The target is adenosylcobinamide kinase/adenosylcobinamide-phosphate guanylyltransferase from Bacillota: MVLIIGGAFQGKLDYAKAEYGLQEKDVFHCDGGSMALDFDKKIINNMQRFVLACVREDIDPRECIDEHADKLHDKIIICDDISQGVVPMDATEREWREMTGRCLVHLGQQADKVIRVFCGIPEVIKGE

The starting design was a 63-residue minibinder: SSLREKIRIYLENMPVFPEDEREVFENMLPNMTEKQLKFALAFFESRFEQLMEEGEEILEALQ

The two are predicted to dock like this:
């Protein structure tokens, strides 16, 4: 499993497509309205929105990730690191920010490779 | 270099860059390798193209 992280709009998806020779048809976009994941896609984008869907349903997203570990092991997971920056005033947004951070730690422990992207520039944090 | 100058033009003219991230990027820019500069320029070019497409969609909706 490859984990790609960074702030919103840092070019994570464009990097993933270019680095792994993938196209838009290979991408599943999490939208925050459903906890469903499309395991026929190689790239799972906006994983923080999957976390949002779990928070709204009062479900720990890490349990869902573990339940699907056999299907996730060969995926490229892209997640905004929303655990940084200004603390939200809304309680749900605070829980979302905190749970996204916990999920990033959880995914990072499972990942073979972790890449941070900042303004298009990749940095390998874990792996080769 | 020409790559740094192109990137600086984007930095000065694109409004959606958070101030703290802008400062971090500006501090990196003098010491970026050519490979890093190419990644960054591609990022700004893609971002600019996306903004232009959004503007075109708005103009079409106003017709």

The site centred on the target's Phe118, Cys119, Gly120, Ile121 and Pro122, a largely nonpolar stretch that turns from one strand into the next, with Gln10, Gly11 and Asp14 nearby. The binder's second helix covered Phe118, while its third ran across Ile121 and the turn toward Asp14. All structures and binding effects described here are predictions from evaluating computer-modelled interfaces, and none was measured. Each step mutated the template, meaning the best design so far.

## Step 1: Positions 21, 39 and 40

Glu21Ile, Phe39Gln and Ala40Met came together. The binder's Glu21 had hydrogen-bonded to target Gln10 and touched Phe118, while Phe39 and Ala40 lay against target Ile121, with Phe39 also reaching Pro122.

The modelled interaction got weaker, and the starting design remained the template. The variant could not be placed reliably on the target, so its contacts were unknown. A lost hydrogen bond, a lost ring and crowding at position 40 were all plausible causes.

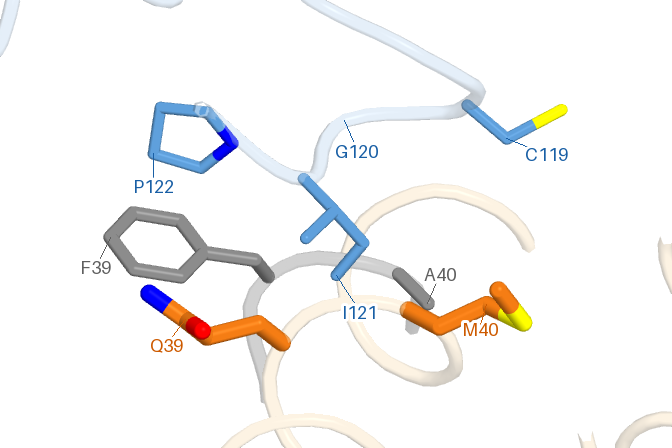
Phe39Gln and Ala40Met beside target Cys119, Gly120, Ile121 and Pro122, with old side chains in gray, new ones in orange and target residues in blue. Each close-up shows one of several predicted models, with close polar atoms joined by dashes; the text follows the consensus of the predictions, so the two can differ.

## Step 2: Three phenylalanines

Phe25Ile, Phe39Tyr and Phe43Ala altered the binder's aromatic face. Phe25 had rested on target Phe118 and Cys119, Phe39 on Ile121 and Pro122, and Phe43 across Gln10, Gly11, Cys119 and Gly120.

The combination was expected to reduce affinity and was dropped. No dependable binding mode emerged. Removing two rings probably cost buried surface, though the blame could not be divided.

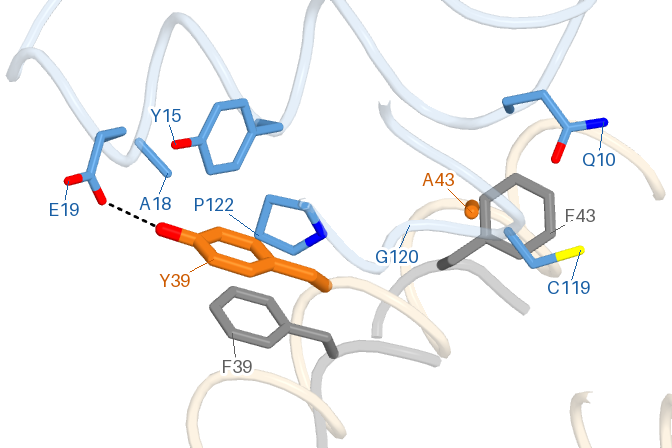
Phe39Tyr and Phe43Ala with target residues including Gln10, Tyr15, Cys119 and Pro122.

## Step 3: Two tyrosines and a leucine

Phe25Tyr and Met28Leu changed two binder residues lying on target Phe118, and Phe43Tyr added a hydroxyl to the ring over target Gly11 and Gly120.

Predicted binding weakened, leaving the template as it was. The complex was too uncertain to read contacts from. Burying a hydroxyl without a partner, or replacing flexible methionine with branched leucine, might have spoiled the fit.

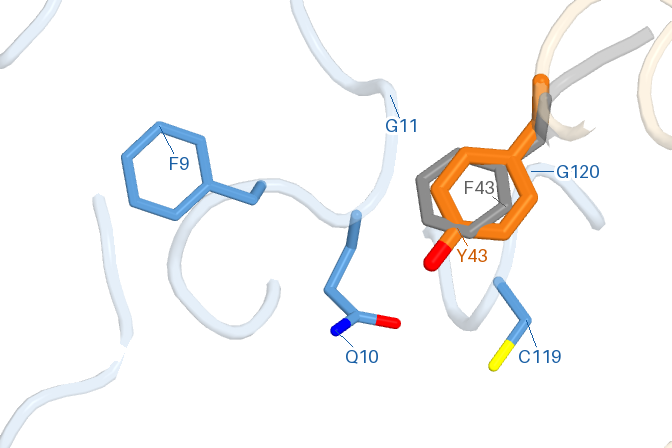
Phe43Tyr beside target Phe9, Gln10, Gly11, Cys119 and Gly120.

## Step 4: Positions 21, 28 and 47

The mutations were Glu21Pro, Met28Arg and Arg47Val. Glu21 and Met28 had both touched target Phe118, with Glu21 also bonding to Gln10, whereas Arg47 had no persistent partner on the target.

This variant was set aside with a weaker modelled interaction and no well-defined position. Proline may have disturbed the second helix, and arginine would have brought a charge to a nonpolar patch.

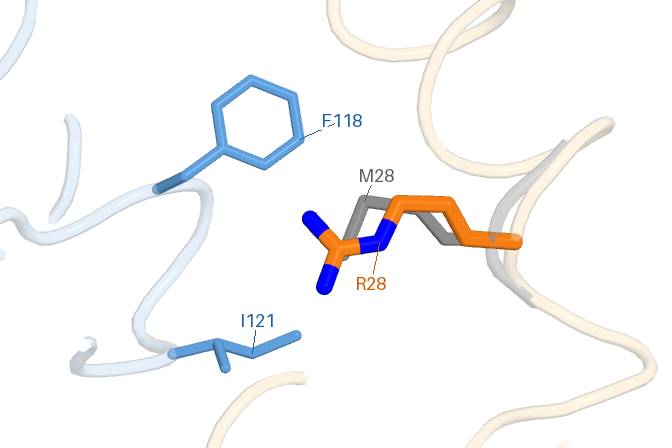
Met28Arg near target Phe118 and Ile121, with the variant superimposed on the earlier design's pose.

## Step 5: Position 43 alone

Phe43Ala by itself removed the third-helix ring that spanned the target's Gln10–Gly11 and Cys119–Gly120 loops.

Expected affinity fell, so Phe43 stayed. The alanine variant had no trustworthy placement, but the starting structure suggested a reason. Glycines leave backbone exposed for a flat ring to lie on, and a methyl group is probably too small to cover both loops.

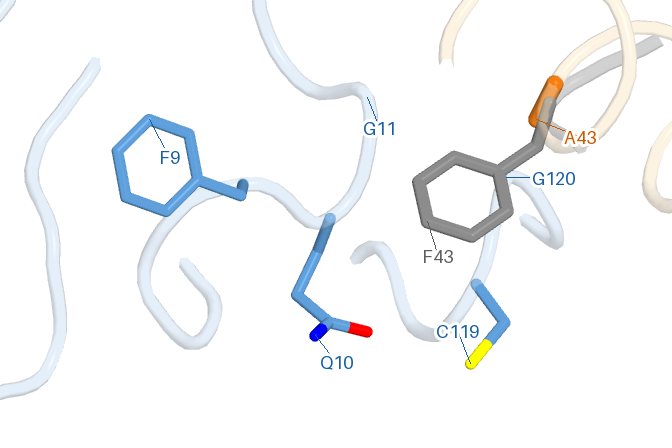
Phe43Ala with target Phe9, Gln10, Gly11, Cys119 and Gly120, the variant overlaid on the earlier design's pose.

## Step 6: Positions 25, 39 and 43

Phe25Leu, Phe39Trp and Phe43Asn replaced the rings that together had covered the target from Phe118 to Pro122.

The modelled interaction became weaker, and none was kept. How this variant would sit was unresolved. A small polar residue at position 43 may have suffered as alanine did, although the other two mutations could also have contributed.

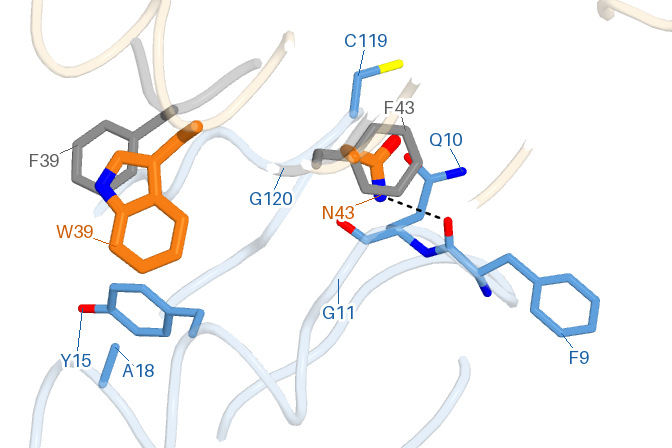
Phe43Asn and Phe39Trp with target residues including Phe9, Gln10, Tyr15 and Gly120.

## Step 7: Position 40 alone

Ala40Leu enlarged a third-helix residue whose methyl group had touched target Ile121.

The mutation was expected to reduce affinity, and alanine was retained. No reliable arrangement was found for the complex. My reading is that the helix approached Ile121 too closely to accommodate leucine, which would also fit the result with methionine in step 1.

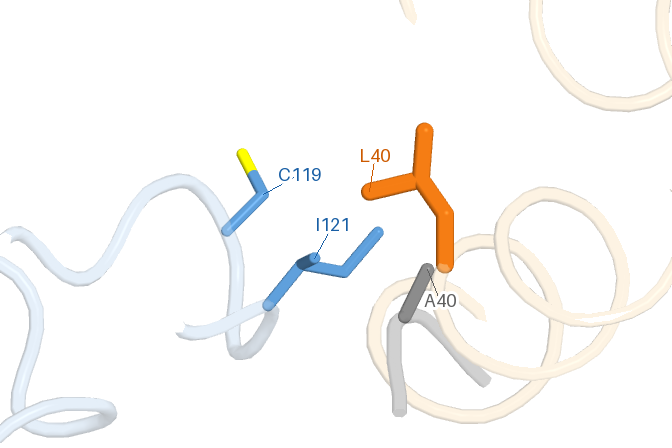
Ala40Leu next to target Cys119 and Ile121.

## Step 8: Positions 25, 39 and 47

Phe25Ser, Phe39Tyr and Arg47Pro were combined. Phe25 had contacted target Phe118 and Cys119, and Phe39 target Ile121 and Pro122, while Arg47 made no lasting contact.

The result was a weaker predicted interaction, and the template stood. The binder's placement was again doubtful. Serine would have removed much hydrophobic surface, and proline could have distorted the third helix, so little could be concluded about the tyrosine.

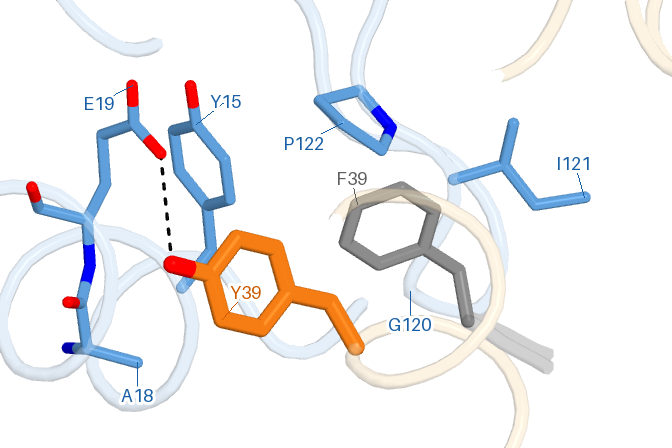
Phe39Tyr among target Tyr15, Ala18, Glu19, Gly120, Ile121 and Pro122.

## Step 9: Positions 25, 28 and 39

Phe25Trp and Met28Gln changed the binder's cover over target Phe118, and Phe39Glu replaced the ring on target Ile121 and Pro122.

Affinity was predicted to drop, and the set was discarded. Without a credible bound structure, I can only suggest that tryptophan was too bulky, or that glutamine and glutamate were too polar for these surfaces.

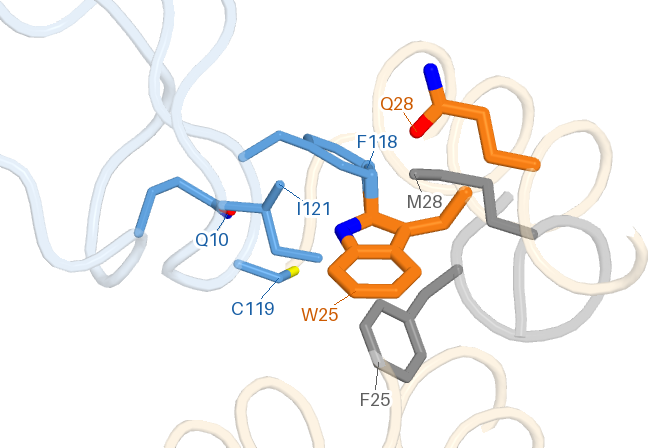
Phe25Trp and Met28Gln near target Gln10, Phe118, Cys119 and Ile121.

## Step 10: The first helix

Leu11Ala shortened a side chain in the binder's first helix that had no regular contact with the target.

The modelled interaction got stronger, and this variant became the template. Ala11 made no regular contact either, so the interface did not explain the gain. An indirect effect on how the binder's helices settled together is one possibility.

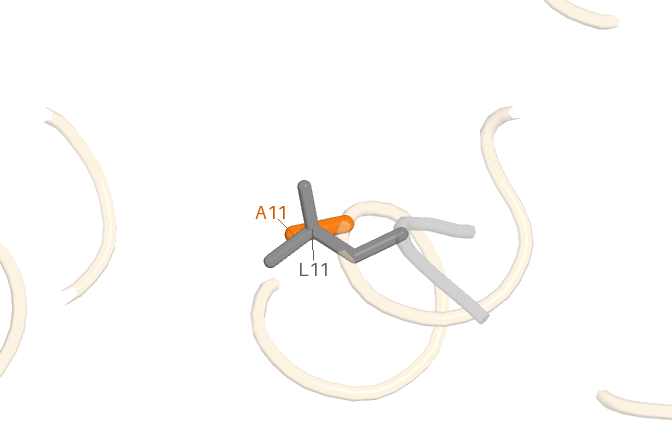
Leu11Ala, with no target residue near enough to be drawn.

## Step 11: Positions 21, 24 and 36

Glu21Asp, Val24Gln and Gln36Lys were added to the Ala11 template. Glu21 had bonded to target Gln10 and, like Val24, touched Phe118, while Gln36 lay against target Ile121.

Together they were expected to enhance affinity, and all three were carried forward. Asp21 and Gln24 still met Phe118 and Lys36 still met Ile121, but the hydrogen bond to Gln10 was not seen in this model. Such side chains can rest their carbon atoms on a nonpolar patch while their polar tips stay in water. That may explain why they fitted, but the contacts gave no clear reason for the gain.

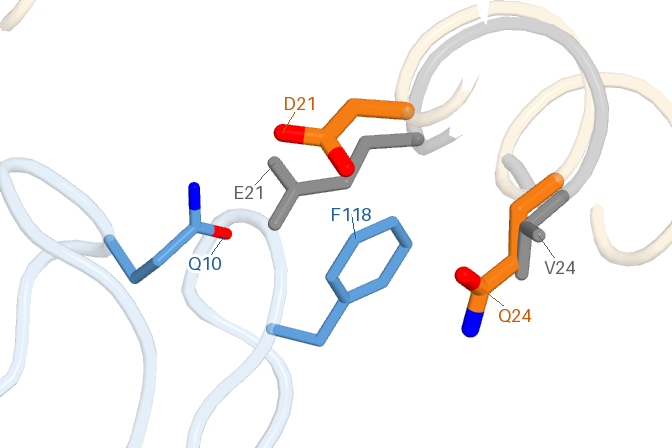
Glu21Asp and Val24Gln beside target Gln10 and Phe118.

## Step 12: Positions 26, 32 and 39

Next came Glu26Arg, Met32Leu and Phe39Tyr. Glu26 had no consistent target partner, the loop residue Met32 touched target Ile121, and Phe39 by now reached target Tyr15 as well as Ile121 and Pro122.

Predicted binding strengthened, and the trio entered the template. Leu32 and Tyr39 kept their predecessors' contacts, Arg26 stayed out of the interface, and the binder's Phe44 gained a contact with target Cys119. A subtle repacking may have helped, but no single mutation could be credited. Tyr39 had also appeared in steps 2 and 8, suggesting that its companions or the earlier template accounted for those losses.

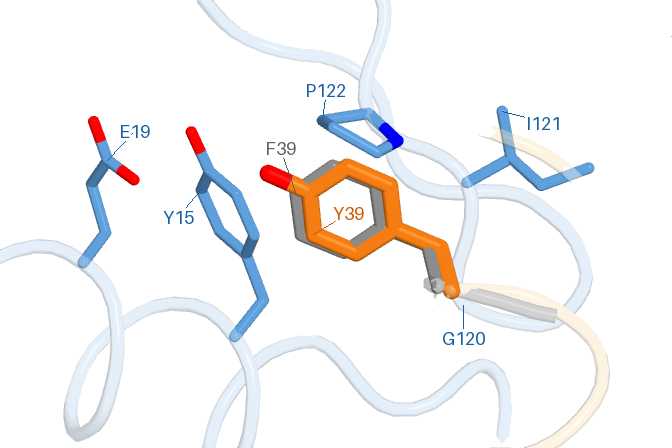
Phe39Tyr with target Tyr15, Glu19, Gly120, Ile121 and Pro122.

## Step 13: Positions 22, 42 and 43

Arg22Ala and Ala42Met, at positions without stable target contacts, accompanied Phe43Ala. In this template Phe43 touched target Phe9 as well as Gln10, Gly11, Cys119 and Gly120.

The modelled interaction got much weaker, and the template was kept. Met42 reached target Asp14 and Ala18, but Ala43 only grazed the two loops. The binder's Tyr39 and Ala40 lost target Ile121, while Phe25 left Phe118 and, with Met28, picked up Ile121. Losing the ring probably let the binder shift, and the new contacts did not appear to compensate.

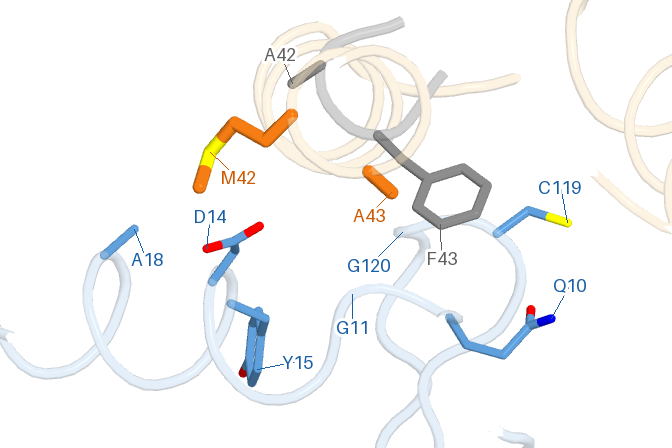
Phe43Ala and Ala42Met with target residues including Gln10, Asp14, Ala18 and Cys119.

## Step 14: Positions 25, 42 and 43

Ala42Met and Phe43Ala were now paired with Phe25Leu. Ala42 had been clear of the target, Phe43 had spanned its two loops, and Phe25 had lain on its Phe118 and Cys119.

A large reduction in affinity was expected, and the variant was not adopted. Leu25 and Ala43 made only glancing contacts, and Met42 touched target Asp14. The binder's Tyr39 and Phe44 lost Ile121 and Cys119, respectively. Target Glu19 gained a salt bridge from Lys35 and a hydrogen bond from Tyr39, but these polar links apparently could not replace the aromatic packing.

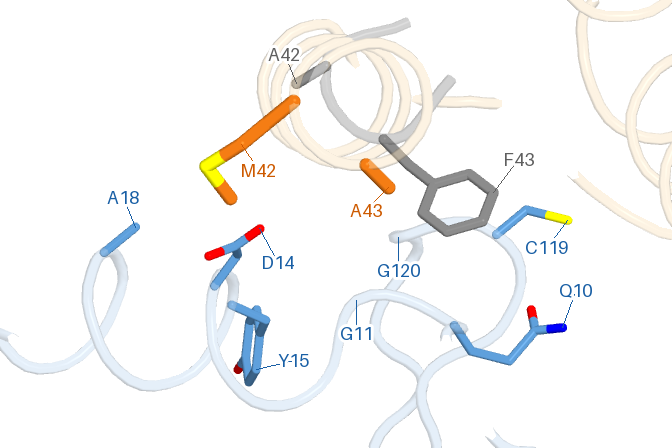
Phe43Ala and Ala42Met near target Gln10, Gly11, Asp14, Tyr15, Ala18, Cys119 and Gly120.

## Step 15: Position 56 alone

Glu56Val removed a charge far along the third helix, where the binder had no sustained contact with the target.

The modelled interaction was essentially unchanged, so Glu56 remained. Valine found no partner either, which probably explains why the swap mattered so little.

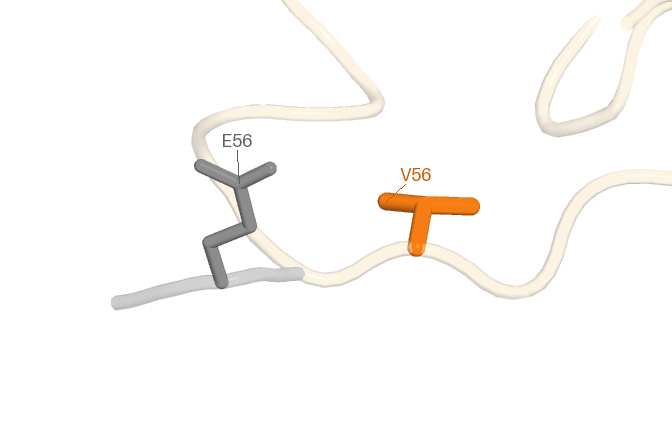
Glu56Val, with the old binder superimposed on the new pose and no target residue close enough to show.

## Step 16: Positions 21, 24 and 43

Asp21Gln, Gln24Val and Phe43Tyr were made together. In the current template Asp21 did hydrogen-bond to target Gln10, both Asp21 and Gln24 touched target Phe118, and Phe43 covered the two loops.

Expected affinity stayed about the same, and the template was not replaced. All of those contacts persisted, and Tyr43 added a hydrogen bond to the backbone of target Phe9. Keeping the ring probably preserved the fit, while the new bond may only have repaid the cost of taking the hydroxyl out of water. Opposing effects among the three mutations were also possible.

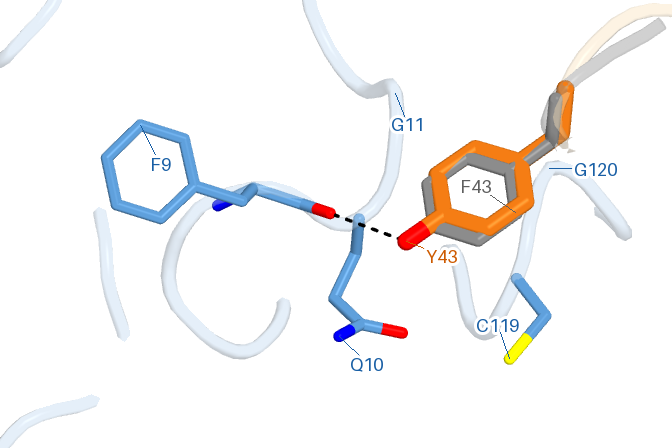
Phe43Tyr against target Phe9, Gln10, Gly11, Cys119 and Gly120.

## The final design

The best design was the template from step 12, carrying Leu11Ala, Glu21Asp, Val24Gln, Glu26Arg, Met32Leu, Gln36Lys and Phe39Tyr. Its interface was predicted with confidence, and its modelled interaction was far stronger than that of the starting design.

Its sequence was: SSLREKIRIYAENMPVFPEDDREQFRNMLPNLTEKKLKYALAFFESRFEQLMEEGEEILEALQ

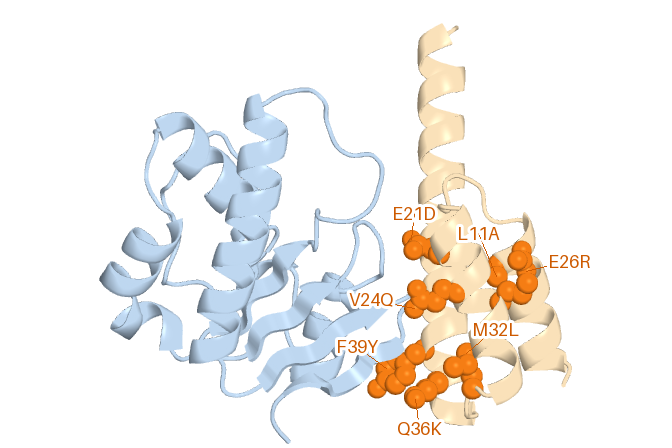
The whole final complex, with the target in pale blue, the binder in pale orange and side chains that differ from the start as orange spheres.

## What this target wants

The predictions favored a binder that surrounds the target's Phe118–Pro122 turn with aromatic and other nonpolar side chains. The clearest preferences were a ring at binder position 43, phenylalanine or possibly tyrosine, across the two glycine-containing loops, and a small residue at 40 against target Ile121. The best design also had Phe25 and Met28 on target Phe118, Phe17 and Phe44 on Cys119, Leu32 and Lys36 on Ile121, and Tyr39 against Tyr15, Ile121 and Pro122, although none of these was tested alone. Position 21 accommodated polar residues able to bond to target Gln10, and position 24 took valine or glutamine.

The predictions argued against shrinking position 43 or enlarging 40. More tentatively, they disfavored replacing Phe25 or Met28, putting glutamine or glutamate at 39, and introducing proline into the contacting helices. In these models, extra contacts with the target's Asp14–Glu19 helix did not make up for losing the ring at position 43.